The binder covers a largely helical face of a YolD-like family protein from Kurthia. Nonpolar side chains line this surface, with a lysine and several glutamates among them and a proline-rich loop and a strand alongside.

The target sequence: MKEKCFDIAFTEEEVKEFLDLMDMEPKNNRQLPHMFPMIACKFAQELYIWSSPPILRKQNCIMYETMYVNHVYHVKIYITNPIKKRHIMYVQQIIKIYDEEKCLFEGESDLIWNDISSL

The starting binder, a nanobody: QWQLVESGGGLVQAGGSLRLSCTASGFLFRFSNFGWYRQTAGNEREWVAFIGPGGRTNYADSVKGRFTISRDNAKNTVYLQMNSLKPEDTAVYYCAADGPFSPGILDYWGQGTPVTVSS

All structures and binding outcomes here are computed predictions, and none is measured in an experiment. Residues are numbered sequentially along each chain, not by an antibody scheme. Every mutation is made in the binder, on the best design so far, called the template.

## Design 1

Q: How would R30→K + D98→E + G99→A + F101→M change the interaction with the target?

A: It is predicted to weaken it, so the starting binder remains the template. There, R30 in CDR1 bonds to the target's A9 backbone and pairs with its E14. In CDR3, D98 and the G99 backbone hold target K42, while F101 rests on target F18 and M22. The variant cannot be placed reliably. Although the charges are preserved, these contacts may need an exact fit; no single mutation can be blamed.

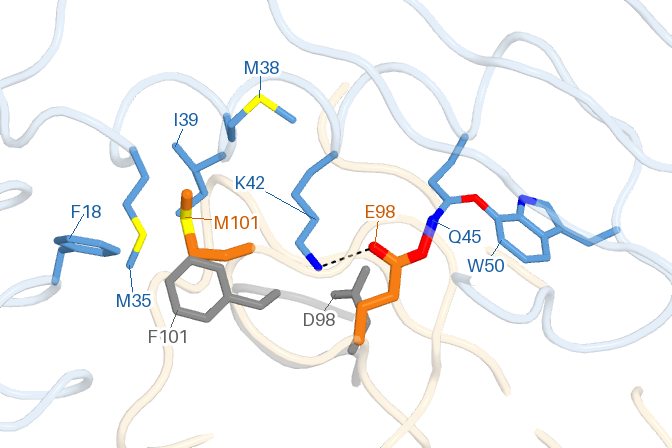
F101→M and D98→E near target F18, M38 and K42, with old side chains gray, new ones orange and target residues blue. Dashes in these pictures mark polar contacts in a single prediction; the text goes by what most predictions agree on, which may be fewer bonds.

## Design 2

Q: Does F27→Y + L28→S + R56→N + D98→W make this nanobody a weaker binder?

A: Yes, a far weaker one in the prediction, and the template stays. Its F27 only grazes target E17, but L28 lies against target E14 and I39, R56 bonds to the target's E46 backbone, and D98 forms a salt bridge with target K42. No dependable binding arrangement emerges for the variant. Giving up nonpolar packing and a charge pair together is a plausible cause.

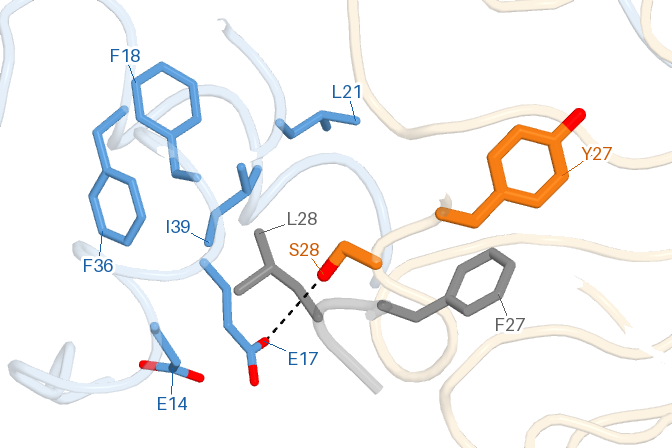
L28→S and F27→Y beside target E14, E17 and I39.

## Design 3

Q: Where does P100→V belong: stronger binder, weaker binder, or no change?

A: Stronger binder, by prediction, and it becomes the template. This CDR3 position moves its contact from target L21 to F18. Binder F50 gains contact with target Q45, while binder P103 loses its backbone hydrogen bond to that residue. Valine may suit the nonpolar patch while freeing the loop from the constraint of proline's ring.

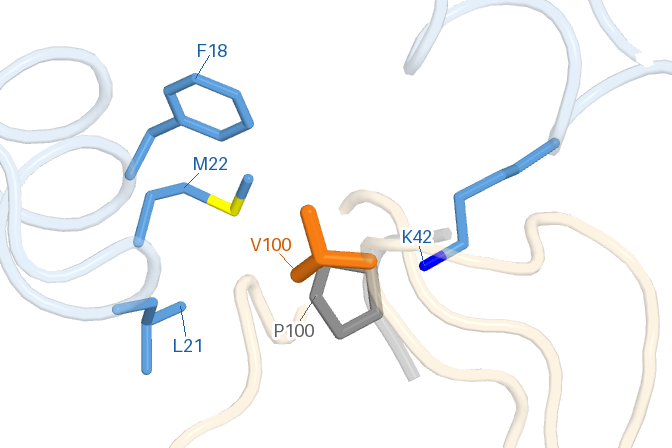
P100→V among target F18, L21, M22 and K42.

## Design 4

Q: Is the P53→Y variant a weaker or stronger partner for the target?

A: Far weaker, it appears from the model, so the template keeps its CDR2 proline. Tyrosine still meets target F43, but CDR1 loosens: binder L28, R30 and F31 lose their respective contacts with target I39, A9 and F10. New contacts, including a salt bridge from R30 to target E13, do not compensate. The larger ring may push the neighboring loop out of place.

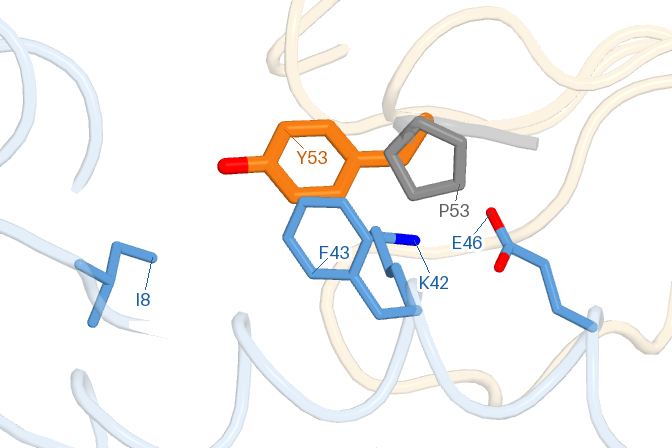
P53→Y near target I8, K42, F43 and E46.

## Design 5

Q: How would F31→R + N33→Y + G54→M + F101→W change the interaction?

A: It would greatly weaken predicted binding, and the template stands. Binder F31 nestles among target I8, F10, E14, I39 and F43, and the G54 backbone bonds to target E46; neither replacement keeps a lasting contact. Y33 leans on target K42 instead of bonding to its backbone, and position 101 moves from target M22 to F18. The whole binder shifts. A charge in F31's mostly nonpolar site is a likely contributor, though it is not tested alone.

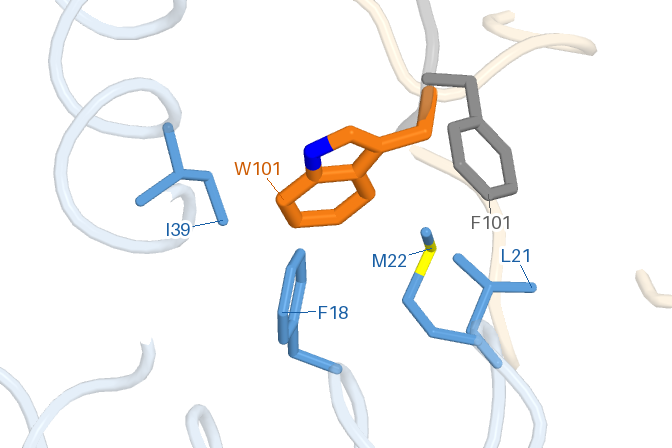
F101→W beside target F18, L21, M22 and I39.

## Design 6

Q: Does D98→P make the nanobody a weaker binder?

A: Yes, it is predicted to be weaker and is not kept. The CDR3 aspartate forms a salt bridge with target K42, which proline hardly reaches. Binder S102 gains a hydrogen bond to that lysine as binder N33 loses one. The missing charge pair probably explains the decline.

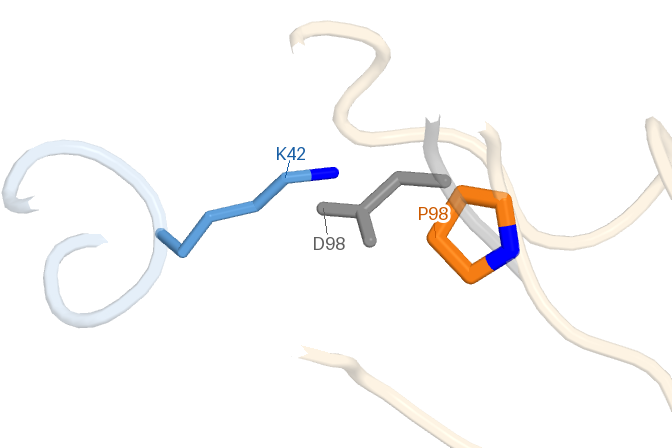
D98→P next to target K42.

## Design 7

Q: Which bin fits P53→F: stronger binder, weaker binder, or no change?

A: Much weaker binder, as computed, leaving the template unchanged. The binder's proline sits against target F43, whereas the phenylalanine variant has no trustworthy placement. Since tyrosine fares similarly, the trouble is probably aromatic bulk or the loss of proline's backbone shape, rather than tyrosine's hydroxyl.

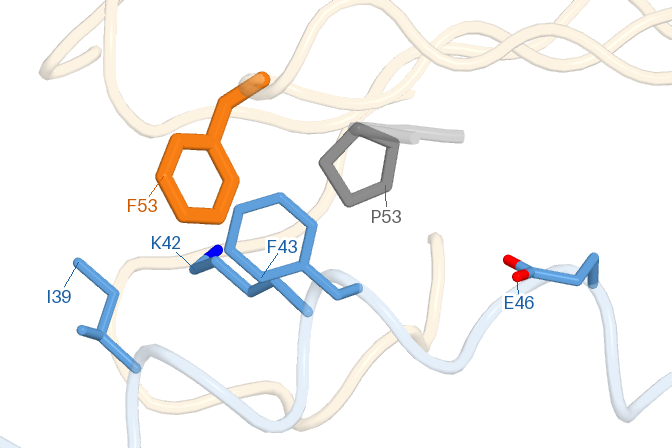
P53→F near target I39, K42, F43 and E46.

## Design 8

Q: Is the D98→K variant a weaker or stronger partner?

A: Far weaker, the prediction suggests, and the template retains D98. The mutation puts a positive charge where an acid pairs with target K42. The model finds no convincing complex, so repulsion is only an inference, but the result agrees with D98→P in pointing to a need for the acid.

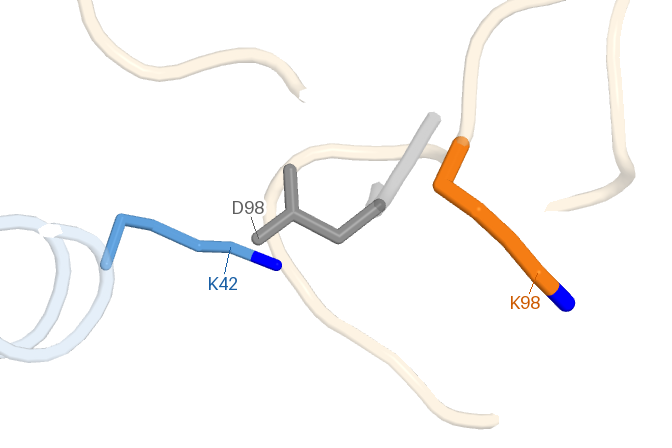
D98→K next to target K42.

## Design 9

Q: How would R56→G change the interaction with the target?

A: It is expected to strengthen it, and G56 joins V100 in the template. Arginine in CDR2 lies against target E46 and bonds to its backbone; glycine bonds to E46 through its own backbone. Binder W47 now reaches target S52 and P53, and binder N58 reaches target W50, although binder L28 leaves target I39. Removing the long side chain may let this flank of the nanobody settle closer.

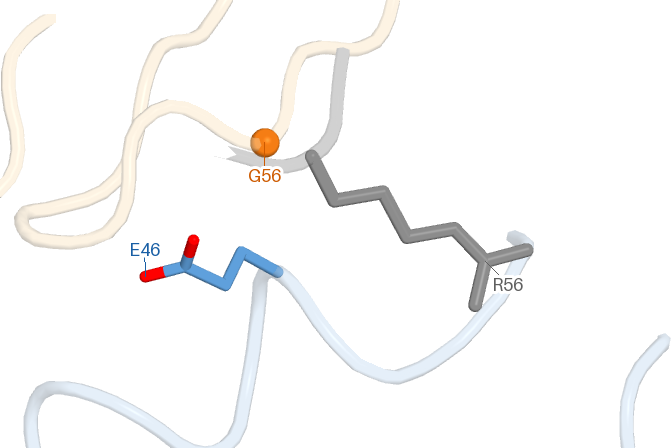
R56→G beside target E46.

## Design 10

Q: Does F27→L + S32→L + P53→D + G54→D make a weaker binder?

A: Yes, predicted binding falls sharply, and the template is retained. Its F27 and S32 only brush the target, but its P53 rests on target K42 and F43, and the G54 backbone bonds to target E46. The variant's position is uncertain. Two new acids near that glutamate may be repelled, although the four effects cannot be separated.

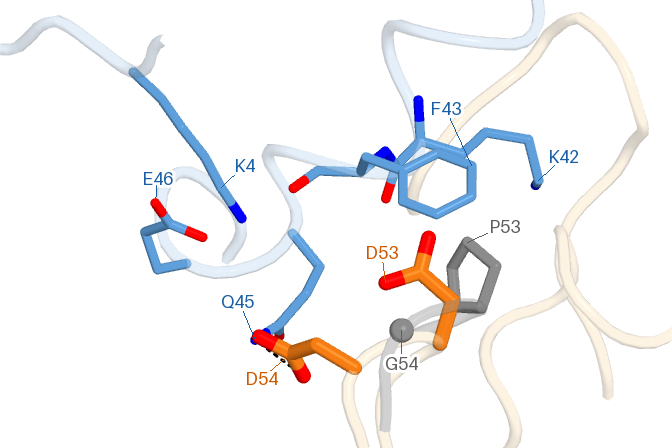
P53→D and G54→D near target K42, F43 and E46.

## Design 11

Q: How does G56→E + N58→D + P103→A + I105→V sort: stronger binder, weaker binder, or no change?

A: Essentially no predicted change, so the template stays. Binder E56 trades glycine's backbone bond for a salt bridge with target K4, but sits against the like-charged target E46. D58 keeps the contact with target W50. In CDR3, position 103 moves from target C41 and L56 to P54, and position 105 from target P54, I55 and L56 to the target's P53. Gains and losses may cancel.

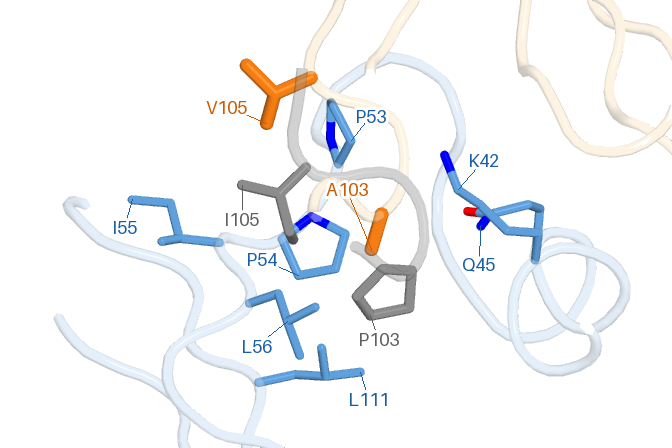
P103→A and I105→V near target P53, P54, I55 and L56.

## Design 12

Q: Is the I105→L variant a weaker or stronger partner?

A: Weaker, judging by the model, so the template is unchanged. Isoleucine in CDR3 fits against target P54, I55 and L56, while leucine only skims target P53, P54 and I55. Binder W47 and F50 also lose contacts with the adjoining target loop. The two side chains are the same size, so branching seems to matter in this setting.

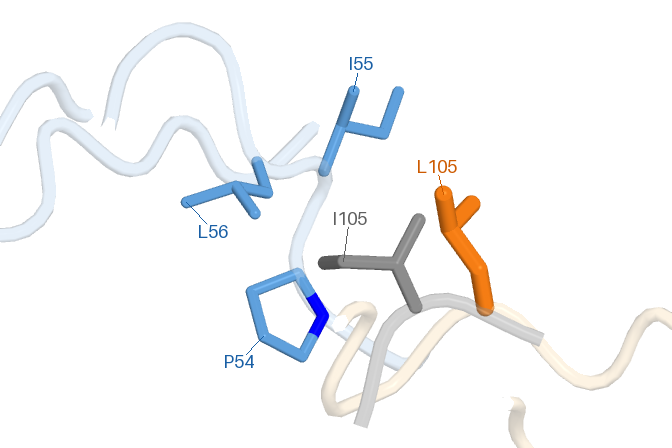
I105→L beside target P54, I55 and L56.

## Design 13

Q: How would G52→A change the interaction?

A: It is predicted to weaken it greatly, and the template holds. Glycine in CDR2 scarcely meets target E46, whereas alanine presses against it. Despite some gains elsewhere, binder W47 loses target W50, S52 and P53. In this template, an added methyl group may be enough to tilt that flank away.

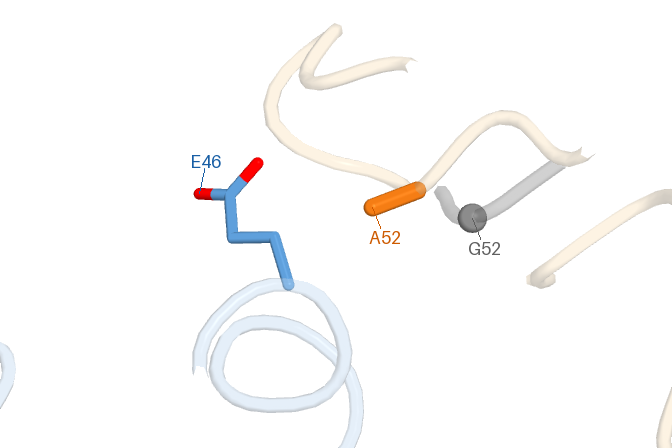
G52→A next to target E46.

## Design 14

Q: Does F50→Y make the nanobody a weaker binder?

A: Yes, weaker as modelled, and it is set aside. Tyrosine keeps this CDR2 position's contacts with target Q45 and W50 and adds target P53. However, the backbones of binder G54 and G55 stop bonding to target E46. Making room for the hydroxyl may cost more than the added contact returns.

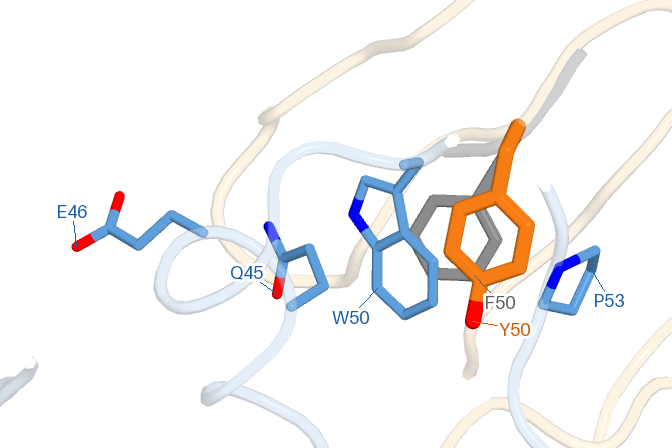
F50→Y among target Q45, E46, W50 and P53.

## Design 15

Q: Where does G56→H fall: stronger binder, weaker binder, or no change?

A: Weaker binder, by prediction, so the template keeps glycine. Histidine lies against target E46 in place of glycine's backbone hydrogen bond, and neighboring binder G55 loses its bond to E46 too. As with arginine, bulk here seems costly; the glutamate in design 11 may be offset by its salt bridge or its companion mutations.

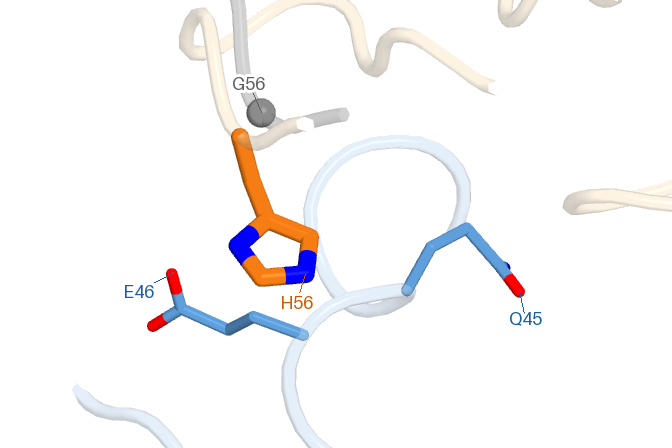
G56→H beside target Q45 and E46.

## Design 16

Q: Is the L28→I + G52→A + I105→L + L106→P variant a weaker or stronger partner?

A: Stronger, it appears from the prediction, and all four mutations enter the template. In CDR1, I28 keeps target E17, F18 and L21 and adds E14 and I39. A52 now rests on target Q45, and L105 on target P53 and I55. Position 106 has no stable contact before or after. Binder F101 also gains target Q59.

G52→A and I105→L each weaken predicted binding alone, so the combination matters. The wider packing of I28 or a reshaping of CDR3 by P106 could be responsible, but neither is tested separately.

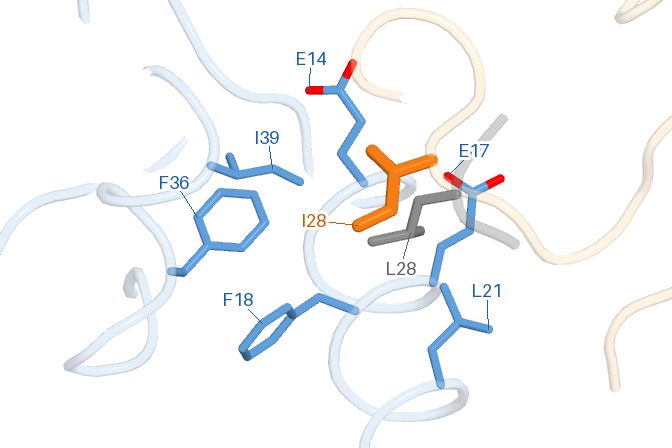
L28→I among target E14, E17, F18, L21 and I39.

## Design 17

Q: How would F27→K change the interaction with the target?

A: It would weaken it severely, according to the model, and the template keeps F27. This CDR1 phenylalanine only grazes target E17 and L21. Lysine touches target E13 and bonds to E17 through its own backbone, but binder I28 loses target F18 and I39, and binder V100 loses target L21. The ring may support the loop's shape, or the acidic patch may draw lysine and the loop out of position.

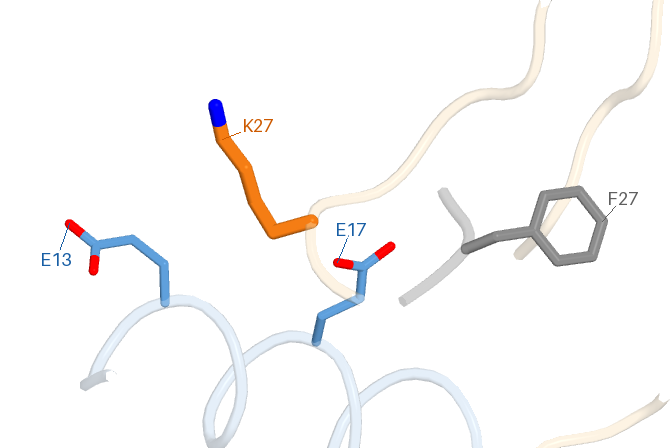
F27→K near target E13 and E17, with the old binder laid onto the new pose.

## Design 18

Q: Does N58→T make the nanobody a weaker binder?

A: No, predicted binding is about the same, and the template stays. Asparagine at this edge of CDR2 lightly touches target S51, and threonine brushes target W50 and S51. Binder F101 loses target Q59 at little apparent cost. Either small polar residue seems acceptable at so peripheral a site.

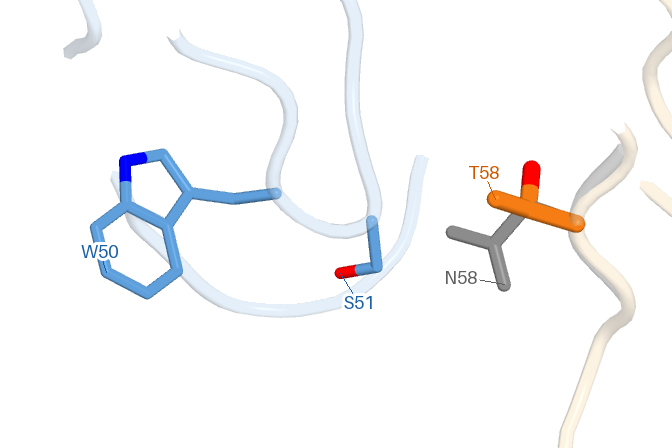
N58→T beside target W50 and S51.

## What the target wants

The best binder is design 16, which carries L28→I + G52→A + R56→G + P100→V + I105→L + L106→P and is predicted to bind far better than the starting nanobody.

Its sequence: QWQLVESGGGLVQAGGSLRLSCTASGFIFRFSNFGWYRQTAGNEREWVAFIAPGGGTNYADSVKGRFTISRDNAKNTVYLQMNSLKPEDTAVYYCAADGVFSPGLPDYWGQGTPVTVSS

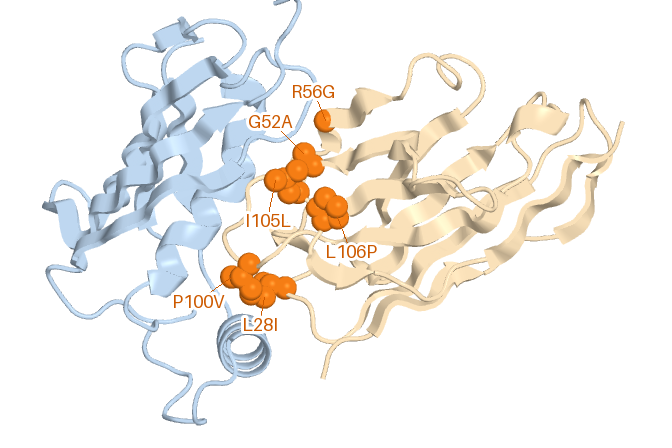
The final complex, with the target pale blue, the binder pale orange and side chains that differ from the start as orange spheres.

The predictions favor nonpolar side chains across the target's helical face. Binder I28 and V100 share target F18 and L21, binder F31 sits among target I8, F10, I39 and F43, and binder F101 covers target F18, M35 and M38. Binder P103 and L105 extend this packing over the target's P53 to L56.

They also favor a polar anchor around target K42, made of an aspartate at binder position 98 and backbone hydrogen bonds from binder F31, G99, V100 and S102. Binder R30 adds a salt bridge to target E14. In CDR2, compact residues fare best near target F43 and E46, with proline at 53 and glycine at 56.

The changes to avoid, by these predictions, are aromatic rings at binder position 53, loss of the acid at 98, lysine at 27, tyrosine at 50, and arginine or histidine at 56. Alanine at 52 and leucine at 105 are disfavored singly and favored only as part of the set with I28 and P106, so those four are best carried together.